# Reading an antibody interface on a bacterial acylphosphatase, one replacement at a time

The target is an acylphosphatase from Verrucomicrobiota, a small enzyme of the family that hydrolyzes acylphosphates. The sequence may be one domain of a larger protein.

Target: MNRKELRIIYIGSVQGVGFRWTVKRLSCGYEVVGTIRNLPDGTVELVVQGKQSELEEFAQAIRDSGLGPHIRDEQISWSPIPQSSEEGWHEKCYKTFEIV

The binder is an antibody Fv, with heavy chain HC and light chain LC, each numbered sequentially from its first residue.

Starting design, the first parent sequence: VH: EVQLVESGAEVKKPGASVKVSCKASGYTFTSNFMHWVRQAPGQRLEWMGWIRPRSGKPKYSQKFQDRVTITRDTSASTAYMELSSLRSEDTAIYYCARFDIDIVETGGQPTPTLNSYWGQGTLVTVSS VL: QSALTQPASVSGSPGQSITISCTGTSSFDLDESPVSWFQQHPGKAPKLMLYDTSKRPSGVSSRFSGSKSGNTASLTISGLQAEDEADYYCSSLDSDNEWVFGGGTKLTVL

Backbone model:
Amino acid sequence: MNRKELRIIYIGSVQGVGFRWTVKRLSCGYEVVGTIRNLPDGTVELVVQGKQSELEEFAQAIRDSGLGPHIRDEQISWSPIPQSSEEGWHEKCYKTFEIV
Amino acid sequence: EVQLVESGAEVKKPGASVKVSCKASGYTFTSNFMHWVRQAPGQRLEWMGWIRPRSGKPKYSQKFQDRVTITRDTSASTAYMELSSLRSEDTAIYYCARFDIDIVETGGQPTPTLNSYWGQGTLVTVSS
Amino acid sequence: QSALTQPASVSGSPGQSITISCTGTSSFDLDESPVSWFQQHPGKAPKLMLYDTSKRPSGVSSRFSGSKSGNTASLTISGLQAEDEADYYCSSLDSDNEWVFGGGTKLTVL
């Protein structure tokens, strides 16, 4: 399988700006699953899984969005994933968003 | 300023195909999806699909997936929607649209805001 | 048949408030799904008035407000003005993540 896990730590003015809402909304246009959360040090952590090309496009969409000016730096790591490690948000986009 | 300008009206016979263009300006490239939505006279809006302009990967409505092809030309900042095997029921105005998420400061607090941008619409008439 | 049901028409006088409803079905339940609303004047493209059930895009008047209770979403227009006369469509994603619109409501300002 060509599935990967992408972990990004977003550094900058990233909390309190609707970062998580925006990322979840953008994810609806991509074949990805994962989590997004604020960390105690003021950064935002994205952990997302899918085909590498989907993950790369998704990460670029975040950077190109209105969030882009709020991101000063990204700490990016890739890892392979076991088949059974697909835990994350299962919430369907139709329960969260109505436009992509 | 973002603008979406669509190609001119078309008259087609049943069984033909039509290709509508949507030229974007006011931004350097396509950072958001381009949607195609149609509206027959006196009828509701119908979503046909979208395209990720950067990669060219489309998603189609189940209703149209057998007849619609959505493409783009990044060098021309233009998206296209082609509908084949036209029927009289395909007489409609075809819109391109995009939805941008901006982070705006309102009252000193940054918040995400969704804004829409639409083409002027392209009338396609299918008559024998 | 539409999965989102709206009244065919509503009317009001200048200065009044009116509400347009949008109801899902058993197979398209709006209870936990957000709703968007579009305004469309004759011959014009739609304009997004509300998203995420109750949020307004930049430049949309606070006279437009939205809410949802159970399987029904509502668009309320206060201080009705002549230029509010238009068609209004609700929309949401169905369970296949396809974007679906309601049948539309014609608002007449008397």
């Amino acid at each position: 399988m060509n599935r990967k896990e992408l972990r990004i730590i977003y550094i900058g003015s990233v909390q309190g700006v609707g970062f998580r809402w925006t990322v979840k909304r953008l994810s609806c246009g991509y074949e990805v699953v994962g989590t997004i959360r604020n960390l105690p040090d003021g950064t935002v952590e994205l952990v997302v899984q899918g085909k590498q090309s989907e993950l790369e496009e998704f990460a670029q969409a975040i950077r190109d969005s209105g969030l882009g000016p709020h991101i000063r730096d990204e700490q990016i790591s890739w890892s392979p994933i076991p088949q059974s490690s697909e835990e994350g948000w299962h919430e369907k986009c139709y329960k969260t968003f109505e436009i992509v | 300023e973002v603008q979406l300008v669509e190609s001119g009206a078309e008259v087609k016979k049943p069984g033909a195909s039509v290709k509508v263009s949507c030229k974007a300006s006011g931004y350097t490239f396509t950072s958001n999806f381009m949607h195609w939505v149609r509206q027959a006279p006196g009828q509701r809006l119908e979503w046909m699909g979208w395209i990720r302009p950067r990669s060219g990967k489309p998603k189609y409505s189940q209703k149209f997936q057998d007849r619609v092809t959505i493409t783009r030309d990044t060098s021309a900042s233009t998206a296209y929607m082609e509908l084949s095997s036209l029927r009289s029921e395909d007489t409609a105005i075809y819109y391109c649209a995009r939805f941008d998420i901006d982070i705006v400061e309102t009252g000193g607090q940054p918040t995400p805001t969704l804004n829409s941008y639409w083409g002027q619409g392209t009338l396609v008439t299918v008559s024998s | 048949q539409s999965a989102l049901t709206q009244p065919a028409s509503v009317s009001g006088s200048p200065g009044q408030s009116i509400t347009i409803s949008c109801t899902g079905t058993s197979s398209f339940d709006l209870d936990e799904s957000p709703v968007s609303w579009f305004q469309q004047h004759p011959g014009k493209a739609p304009k997004l008035m509300l998203y995420d059930t109750s949020k307004r895009p930049s430049g949309v008047s606070s006279r437009f407000s939205g809410s949802k209770s159970g399987n029904t979403a509502s668009l309320t227009i206060s201080g009705l003005q002549a230029e509010d006369e238009a068609d209004y469509y609700c929309s949401s994603l169905d369970s296949d993540n396809e974007w679906v619109f309601g049948g539309g409501t014609k608002l007449t300002v008397l």

The site is built around a target helix running from W21 to G29, the loop that follows it (Y30 to V32), and a second helix bearing the acidic residues E54, E57 and D64. Nearby loops add G16 to G18, G66 and L67. The starting design also touches the target's C-terminal end, from Y94 to V100.

Every structure here is modelled, and every binding effect is a computational prediction, not a measurement.

## HC R52F, HC D102S and LC D52M

HC R52, in CDR-H2, forms salt bridges with target E54 and E57, hydrogen-bonds to the backbone of G29 and packs against Y30. HC D102 has no steady contact. LC D52, in CDR-L2, makes a backbone hydrogen bond to target E98, a residue of like charge. What do three replacements do together?

Prediction: binding is strongly reduced, and the parent sequence stays. The model finds no trustworthy placement, so there are no new contacts to read. Losing arginine's positive charge beside two glutamates probably hurts, but the three effects can't be separated.

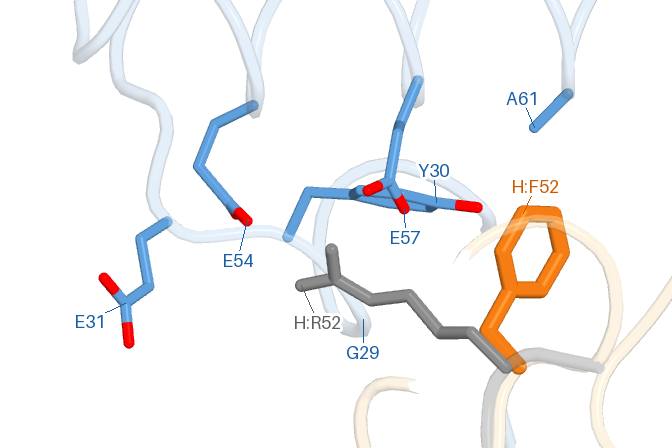
HC R52F laid onto the earlier pose, with the old side chain gray, the new one orange, and target G29, Y30, E31, E54, E57 and A61 blue. These views use one predicted model apiece and draw its polar contacts as dashes; the text goes by what most predictions agree on, which may be fewer bonds.

## HC R52Y

Here the same arginine is replaced alone. Can tyrosine, aromatic and polar but uncharged, stand in for it?

Prediction: the mutant falls far behind the parent sequence, which is kept. Again the pose can't be trusted. With only one edit, the loss belongs to this position, and the likely reason is that tyrosine cannot form salt bridges with E54 and E57.

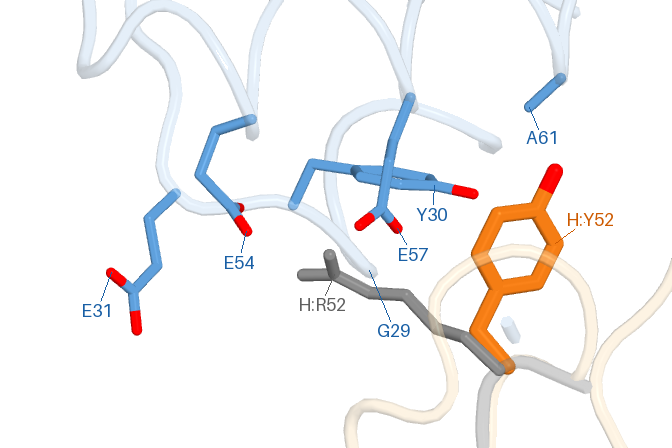
HC R52Y laid onto the earlier pose, near target G29, Y30, E31, E54, E57 and A61.

## LC E32I and LC D52Q

LC E32, in CDR-L1, grazes target Y94, K95 and T96. LC D52 sits close to E98, as before. Does removing both negative charges help?

Prediction: the modelled interface deteriorates, and the parent sequence stays. I32 has no steady contact, while Q52 gains a hydrogen bond to target W21 and packs on it. Meanwhile HC F33, H35 and F99 lose contacts with target I99 and V100. Those losses may outweigh the gain, though the contacts don't show which edit causes them.

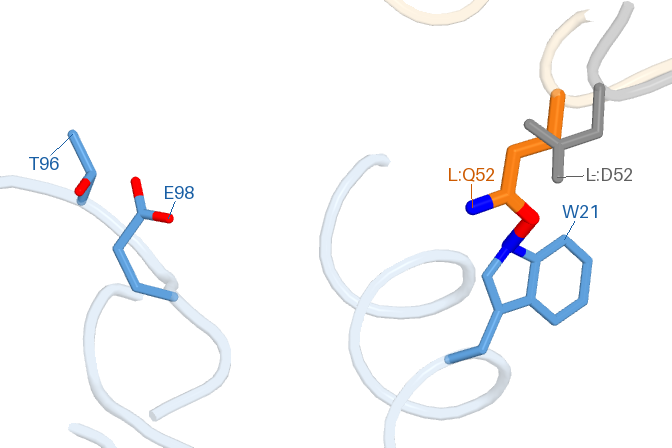
LC D52Q, with target W21, T96 and E98.

## HC R52I and HC S55W

HC R52 holds its salt bridges to E54 and E57, and neighboring HC S55 hydrogen-bonds to E57. What if both become hydrophobic?

Prediction: this pair is heavily disfavored by the calculation, and the parent sequence is retained. No reliable pose emerges. Both replacements remove polar partners from an acidic patch, a plausible reason for the drop, but their shares are unknown.

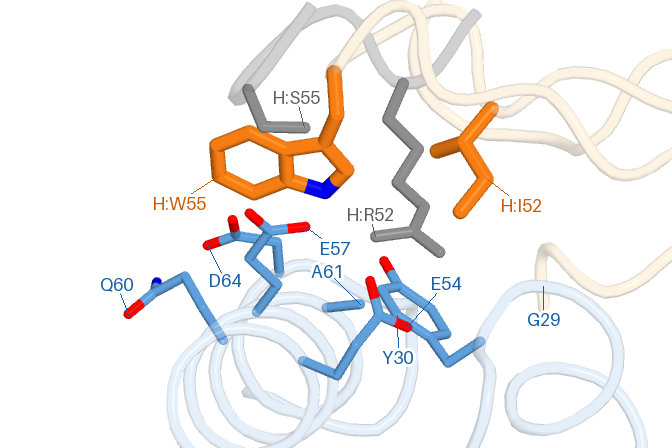
HC R52I and S55W, with target G29, Y30, E54, E57, Q60, A61 and D64.

## LC N97P

LC N97, in CDR-L3, hydrogen-bonds through its side chain to the backbone of target Y94. Can proline take its place?

Prediction: binding is reduced, and the parent sequence stays. P97 only brushes Y94, and LC W99 loses its packing on target I99. Proline's side chain cannot hydrogen-bond, which probably accounts for part of the loss.

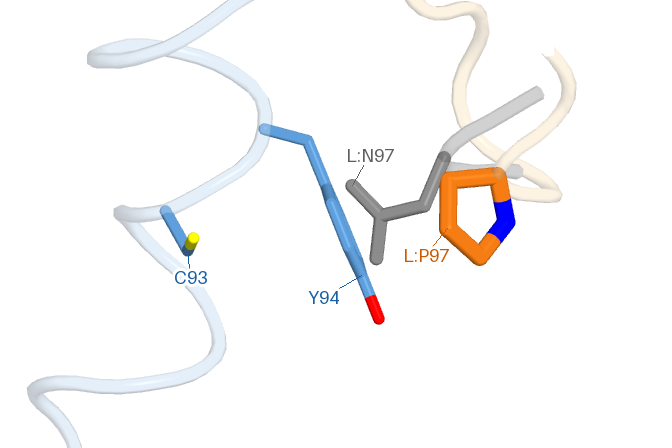
LC N97P, with target C93 and Y94.

## HC S31D and LC K55L

HC S31, in CDR-H1, lightly touches target D64. LC K55, in CDR-L2, lightly touches W21. How does the interface take a new negative charge on one chain and a lost positive charge on the other?

Prediction: the mutant comes out far behind, and the parent sequence is unchanged. The pose is too uncertain to show new contacts. Placing D31 near D64 invites repulsion between like charges, but K55L may contribute too.

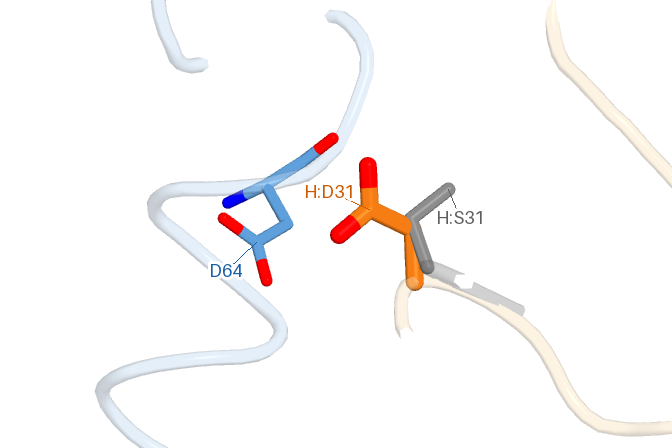
HC S31D laid onto the earlier pose, near target D64.

## HC F33S and HC R54I

HC F33, in CDR-H1, packs against target G29, Y30 and V100. HC R54, in CDR-H2, packs on Q60 and forms a salt bridge with D64. What happens when the aromatic ring and the charge both go?

Prediction: binding is greatly impaired, so the parent sequence carries on. The placement is unreliable. The mutant gives up aromatic bulk at one position and a charge partner for D64 at the other; either could matter, and the trial doesn't separate them.

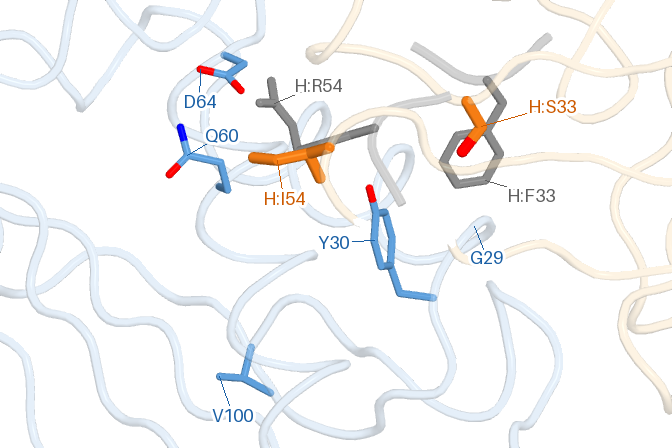
HC F33S and R54I, with target G29, Y30, Q60, D64 and V100.

## HC I103D, LC S92N and LC L93F

HC I103, in CDR-H3, packs on target G66 and H70. In CDR-L3, LC S92 skims E98, while L93 packs on Y94, F97 and E98. Does this mixture of charge, polarity and bulk suit the site?

Prediction: the modelled interface deteriorates severely, and the parent sequence is kept. No dependable pose is available. Aspartate is a poor substitute for isoleucine's hydrophobic packing, a possible reason, though the light-chain edits are not cleared of blame.

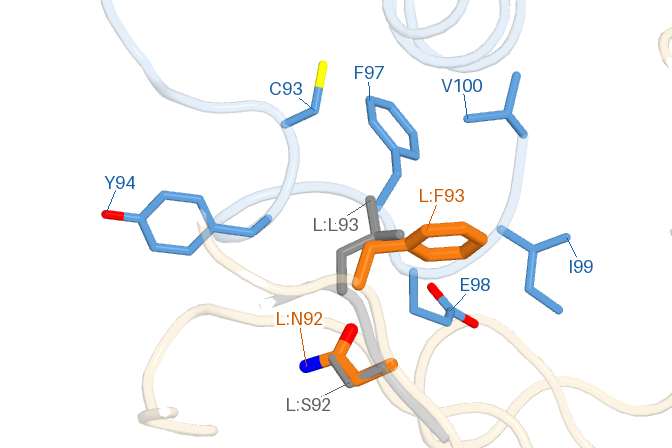
LC L93F and S92N laid onto the earlier pose, near target C93, Y94, F97, E98, I99 and V100.

## HC I101F, LC S95T and LC N97S

HC I101, in CDR-H3, packs on target W21, T22, R25 and L26. LC S95 packs on Y94, and LC N97 hydrogen-bonds to that residue's backbone. Does a larger ring at 101, with two small light-chain changes, shift the balance?

Prediction: binding is essentially unchanged, and the parent sequence stays. F101 packs on T22, L26 and S65 but leaves W21 and R25; T95 and S97 only graze Y94. HC S31 gains packing on D64, while other contacts with R25, W21 and I99 disappear. Gains and losses may roughly cancel.

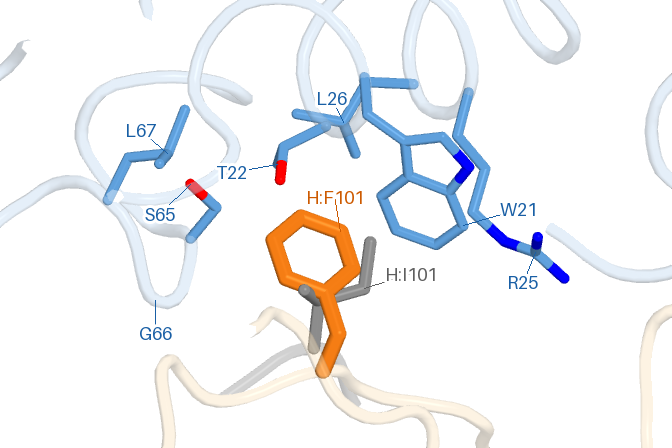
HC I101F, with target W21, T22, R25, L26, S65, G66 and L67.

## LC P34N and LC N97K

LC P34, in CDR-L1, packs on target T96, F97 and E98. LC N97 still bonds to the backbone of Y94. What do a polar residue and a positive charge do here?

Prediction: binding is improved, and both replacements enter the parent sequence. The binder shifts on the target. N34 now only grazes C28, K97 hydrogen-bonds to the backbone of Y30, and LC D52 gains a salt bridge with R25. Several contacts with I99 and V100 are lost. The new polar contacts may explain the gain, but the pair shares the credit.

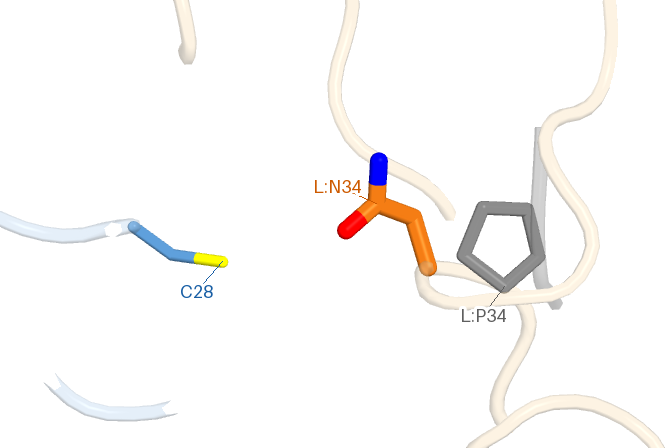
LC P34N, with the old binder laid onto the new pose, near target C28.

## HC R52Q and LC D52L

HC R52 keeps its salt bridges to E54 and E57. LC D52 now hydrogen-bonds to W21 and pairs with R25. Can uncharged side chains replace both?

Prediction: the mutant is far worse than the parent sequence, which remains. Q52 keeps only packing on Y30, and L52 packs on W21. HC W50 gains packing on G29, but HC S55 loses its bond to E57. The simplest inference is that losing charge pairs on both chains costs more than the new packing returns.

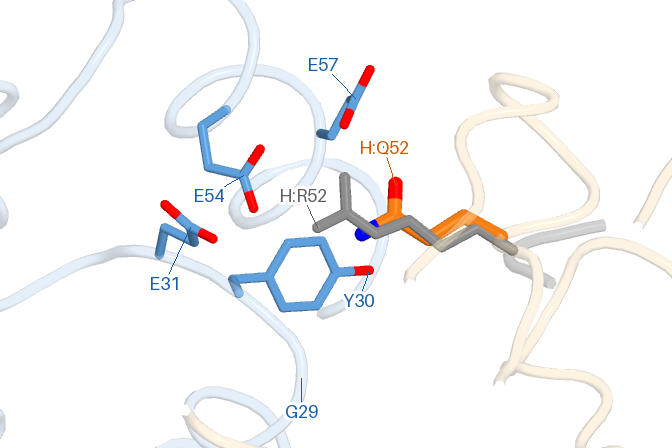
HC R52Q, with target G29, Y30, E31, E54 and E57.

## HC I103F

In the shifted pose, HC I103 makes only slight contact with target V17 and L67. Does a larger, aromatic side chain do more?

Prediction: the mutant comes out ahead, and F103 joins the parent sequence. It packs on T22, G66 and L67. As the only edit, it earns the credit, probably because the larger hydrophobic side chain fills more of this surface.

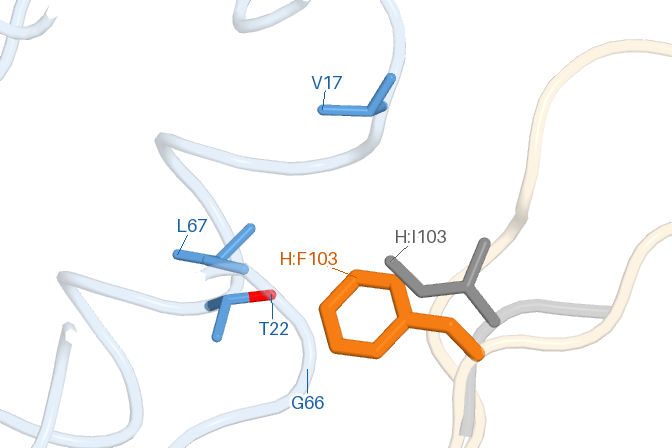
HC I103F, with target V17, T22, G66 and L67.

## LC S33E and LC V35N

Both residues lie in CDR-L1: S33 lightly touches target K95, and V35 lightly touches E98. Does adding a negative charge and a polar group change much?

Prediction: binding is about the same, and the parent sequence is not altered. E33 forms a salt bridge with target K24, while N35 has no lasting contact. The contacts don't explain why the new charge pair brings no net gain.

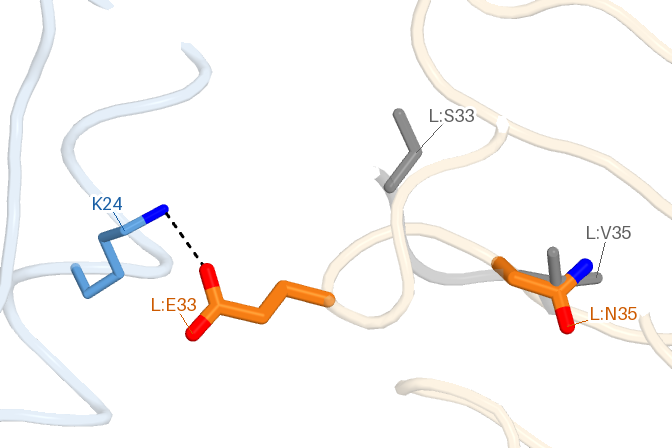
LC S33E and V35N, with the old binder laid onto the new pose, near target K24.

## HC T28I, HC S31Y and HC F33H

All three residues are in CDR-H1. T28 has no steady contact, S31 grazes target D64, and F33 packs on G29, Y30 and V100. Can the loop be rebuilt in one step?

Prediction: the modelled interface improves, and all three replacements are carried forward. Y31 packs on D64. H33 keeps its packing on G29 and Y30 and adds a hydrogen bond to the backbone of G29, while I28 still touches nothing steadily. Larger, more polar contacts from Y31 and H33 may help, but the trial cannot divide the credit.

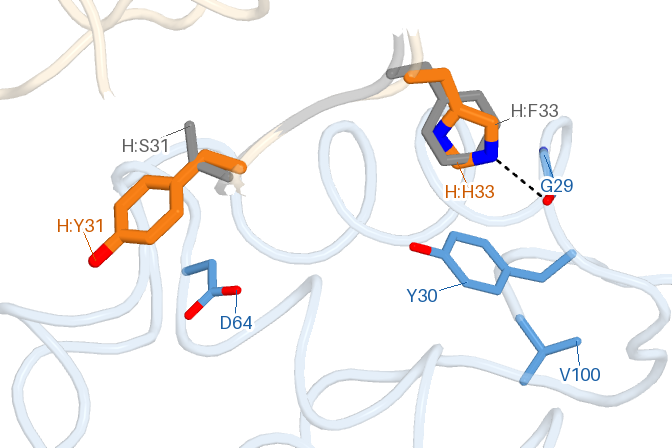
HC F33H and S31Y, with target G29, Y30, D64 and V100.

## LC N34D

LC N34 grazes target C28. Does a negative charge matter at this position?

Prediction: there is no real change, and the parent sequence stays. D34 has no steady contact, and N34 had little to lose, so the flat result is unsurprising.

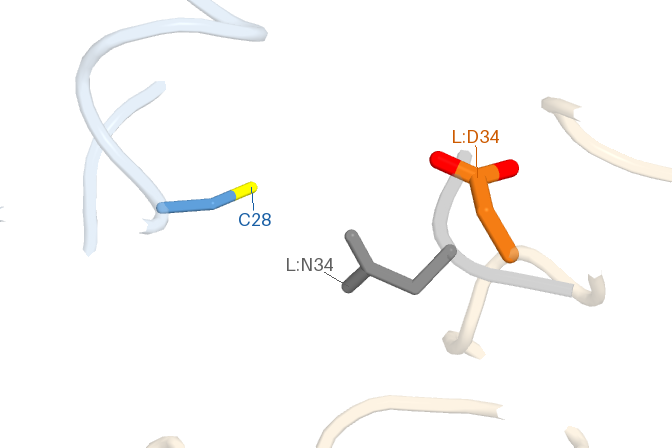
LC N34D, with target C28.

## HC I101S and LC N34G

HC I101 packs on target W21, T22, R25 and L26, and LC N34 grazes C28. What follows when both side chains shrink?

Prediction: binding is reduced, leaving the parent sequence in place. S101 only skims W21, T22 and R25, and G34 makes no steady contact. HC F103 also loses T22, and LC D52 loses its packing on W21 and its salt bridge with R25. Lost hydrophobic bulk at 101 is a likely cause, though N34G is not excluded.

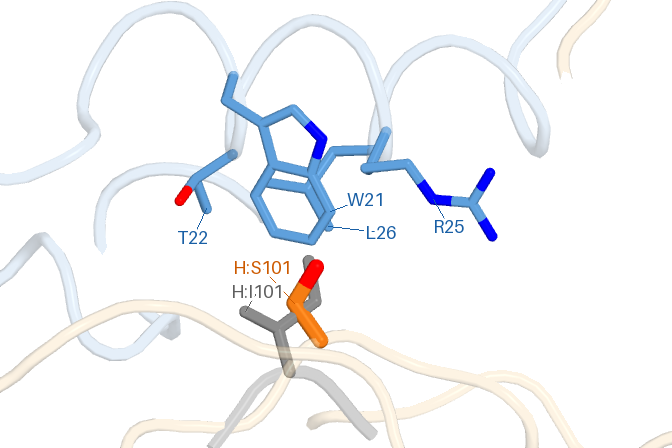
HC I101S, with target W21, T22, R25 and L26.

## HC K57P and HC F103T

HC K57, in CDR-H2, forms a salt bridge with target E54. HC F103 packs on T22, G66 and L67. Can the interface spare both?

Prediction: the pair is strongly disfavored, and the parent sequence stands. Neither P57 nor T103 keeps a steady contact, while HC R54 loses its packing on Q60 and LC D52 its salt bridge with R25. Losing a charge pair and an aromatic anchor together fits the drop, without showing which matters more.

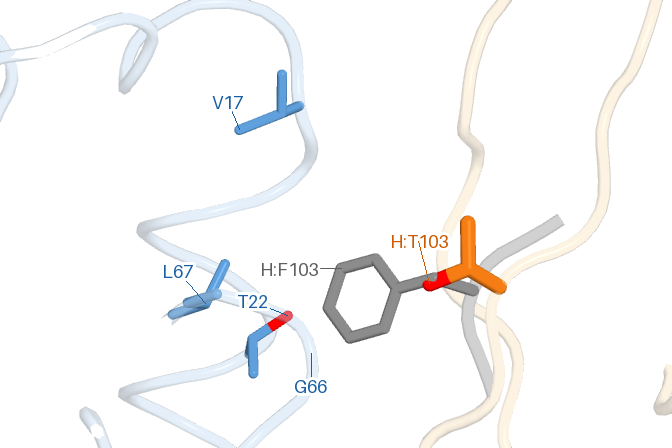
HC F103T, with target V17, T22, G66 and L67.

## The best design

The best design combines HC T28I, S31Y, F33H and I103F with LC P34N and N97K. Its predicted binding is far better than the starting design's, and its modelled pose is confident.

Final design: VH: EVQLVESGAEVKKPGASVKVSCKASGYIFTYNHMHWVRQAPGQRLEWMGWIRPRSGKPKYSQKFQDRVTITRDTSASTAYMELSSLRSEDTAIYYCARFDIDFVETGGQPTPTLNSYWGQGTLVTVSS VL: QSALTQPASVSGSPGQSITISCTGTSSFDLDESNVSWFQQHPGKAPKLMLYDTSKRPSGVSSRFSGSKSGNTASLTISGLQAEDEADYYCSSLDSDKEWVFGGGTKLTVL

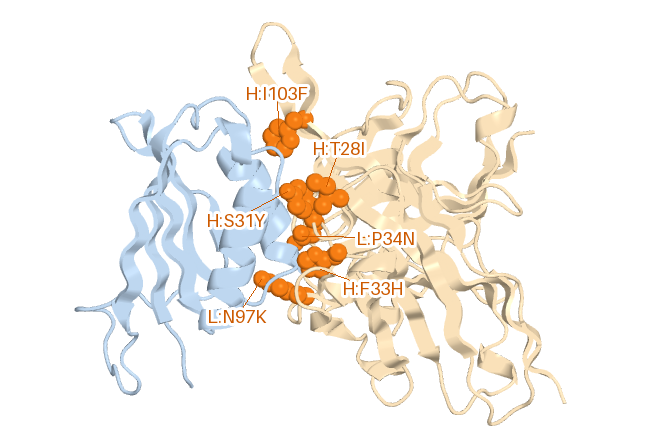
The whole final complex, with the target pale blue, the binder pale orange, and the side chains that differ from the start shown as orange spheres.

## What this target wants from a binder

The predictions favor positive charge in CDR-H2, facing the target's acidic helix. HC R52 is the clearest case: every uncharged replacement tried there falls far behind, including tyrosine on its own. R54 and K57 pair with D64 and E54, but they are tested only alongside other edits. S55 adds a hydrogen bond to E57, and its one replacement is also confounded.

CDR-H3 needs hydrophobic side chains. Phenylalanine at HC 103 is favored on its own merits, while aspartate and threonine there appear only in losing combinations. At HC 101, isoleucine packs well; phenylalanine is tolerated in a mixed mutant, and serine belongs to one that loses.

In CDR-H1, tyrosine at 31 and histidine at 33 belong to a favored trio. Aspartate at 31 is best avoided near D64, though that evidence is shared with another edit.

On the light chain, lysine at 97 reaches backbone groups of S27, Y30 and V32 in the final model, whereas proline there is disfavored. Aspartate at 52 pairs with R25 and contacts W21, and every mutant that replaces it loses, always with other edits present. Position 34 seems more forgiving: asparagine and aspartate come out alike.

In short, the predictions favor positive charge toward E54, E57 and D64, hydrophobic bulk toward T22, G66 and L67, and a negative charge near R25.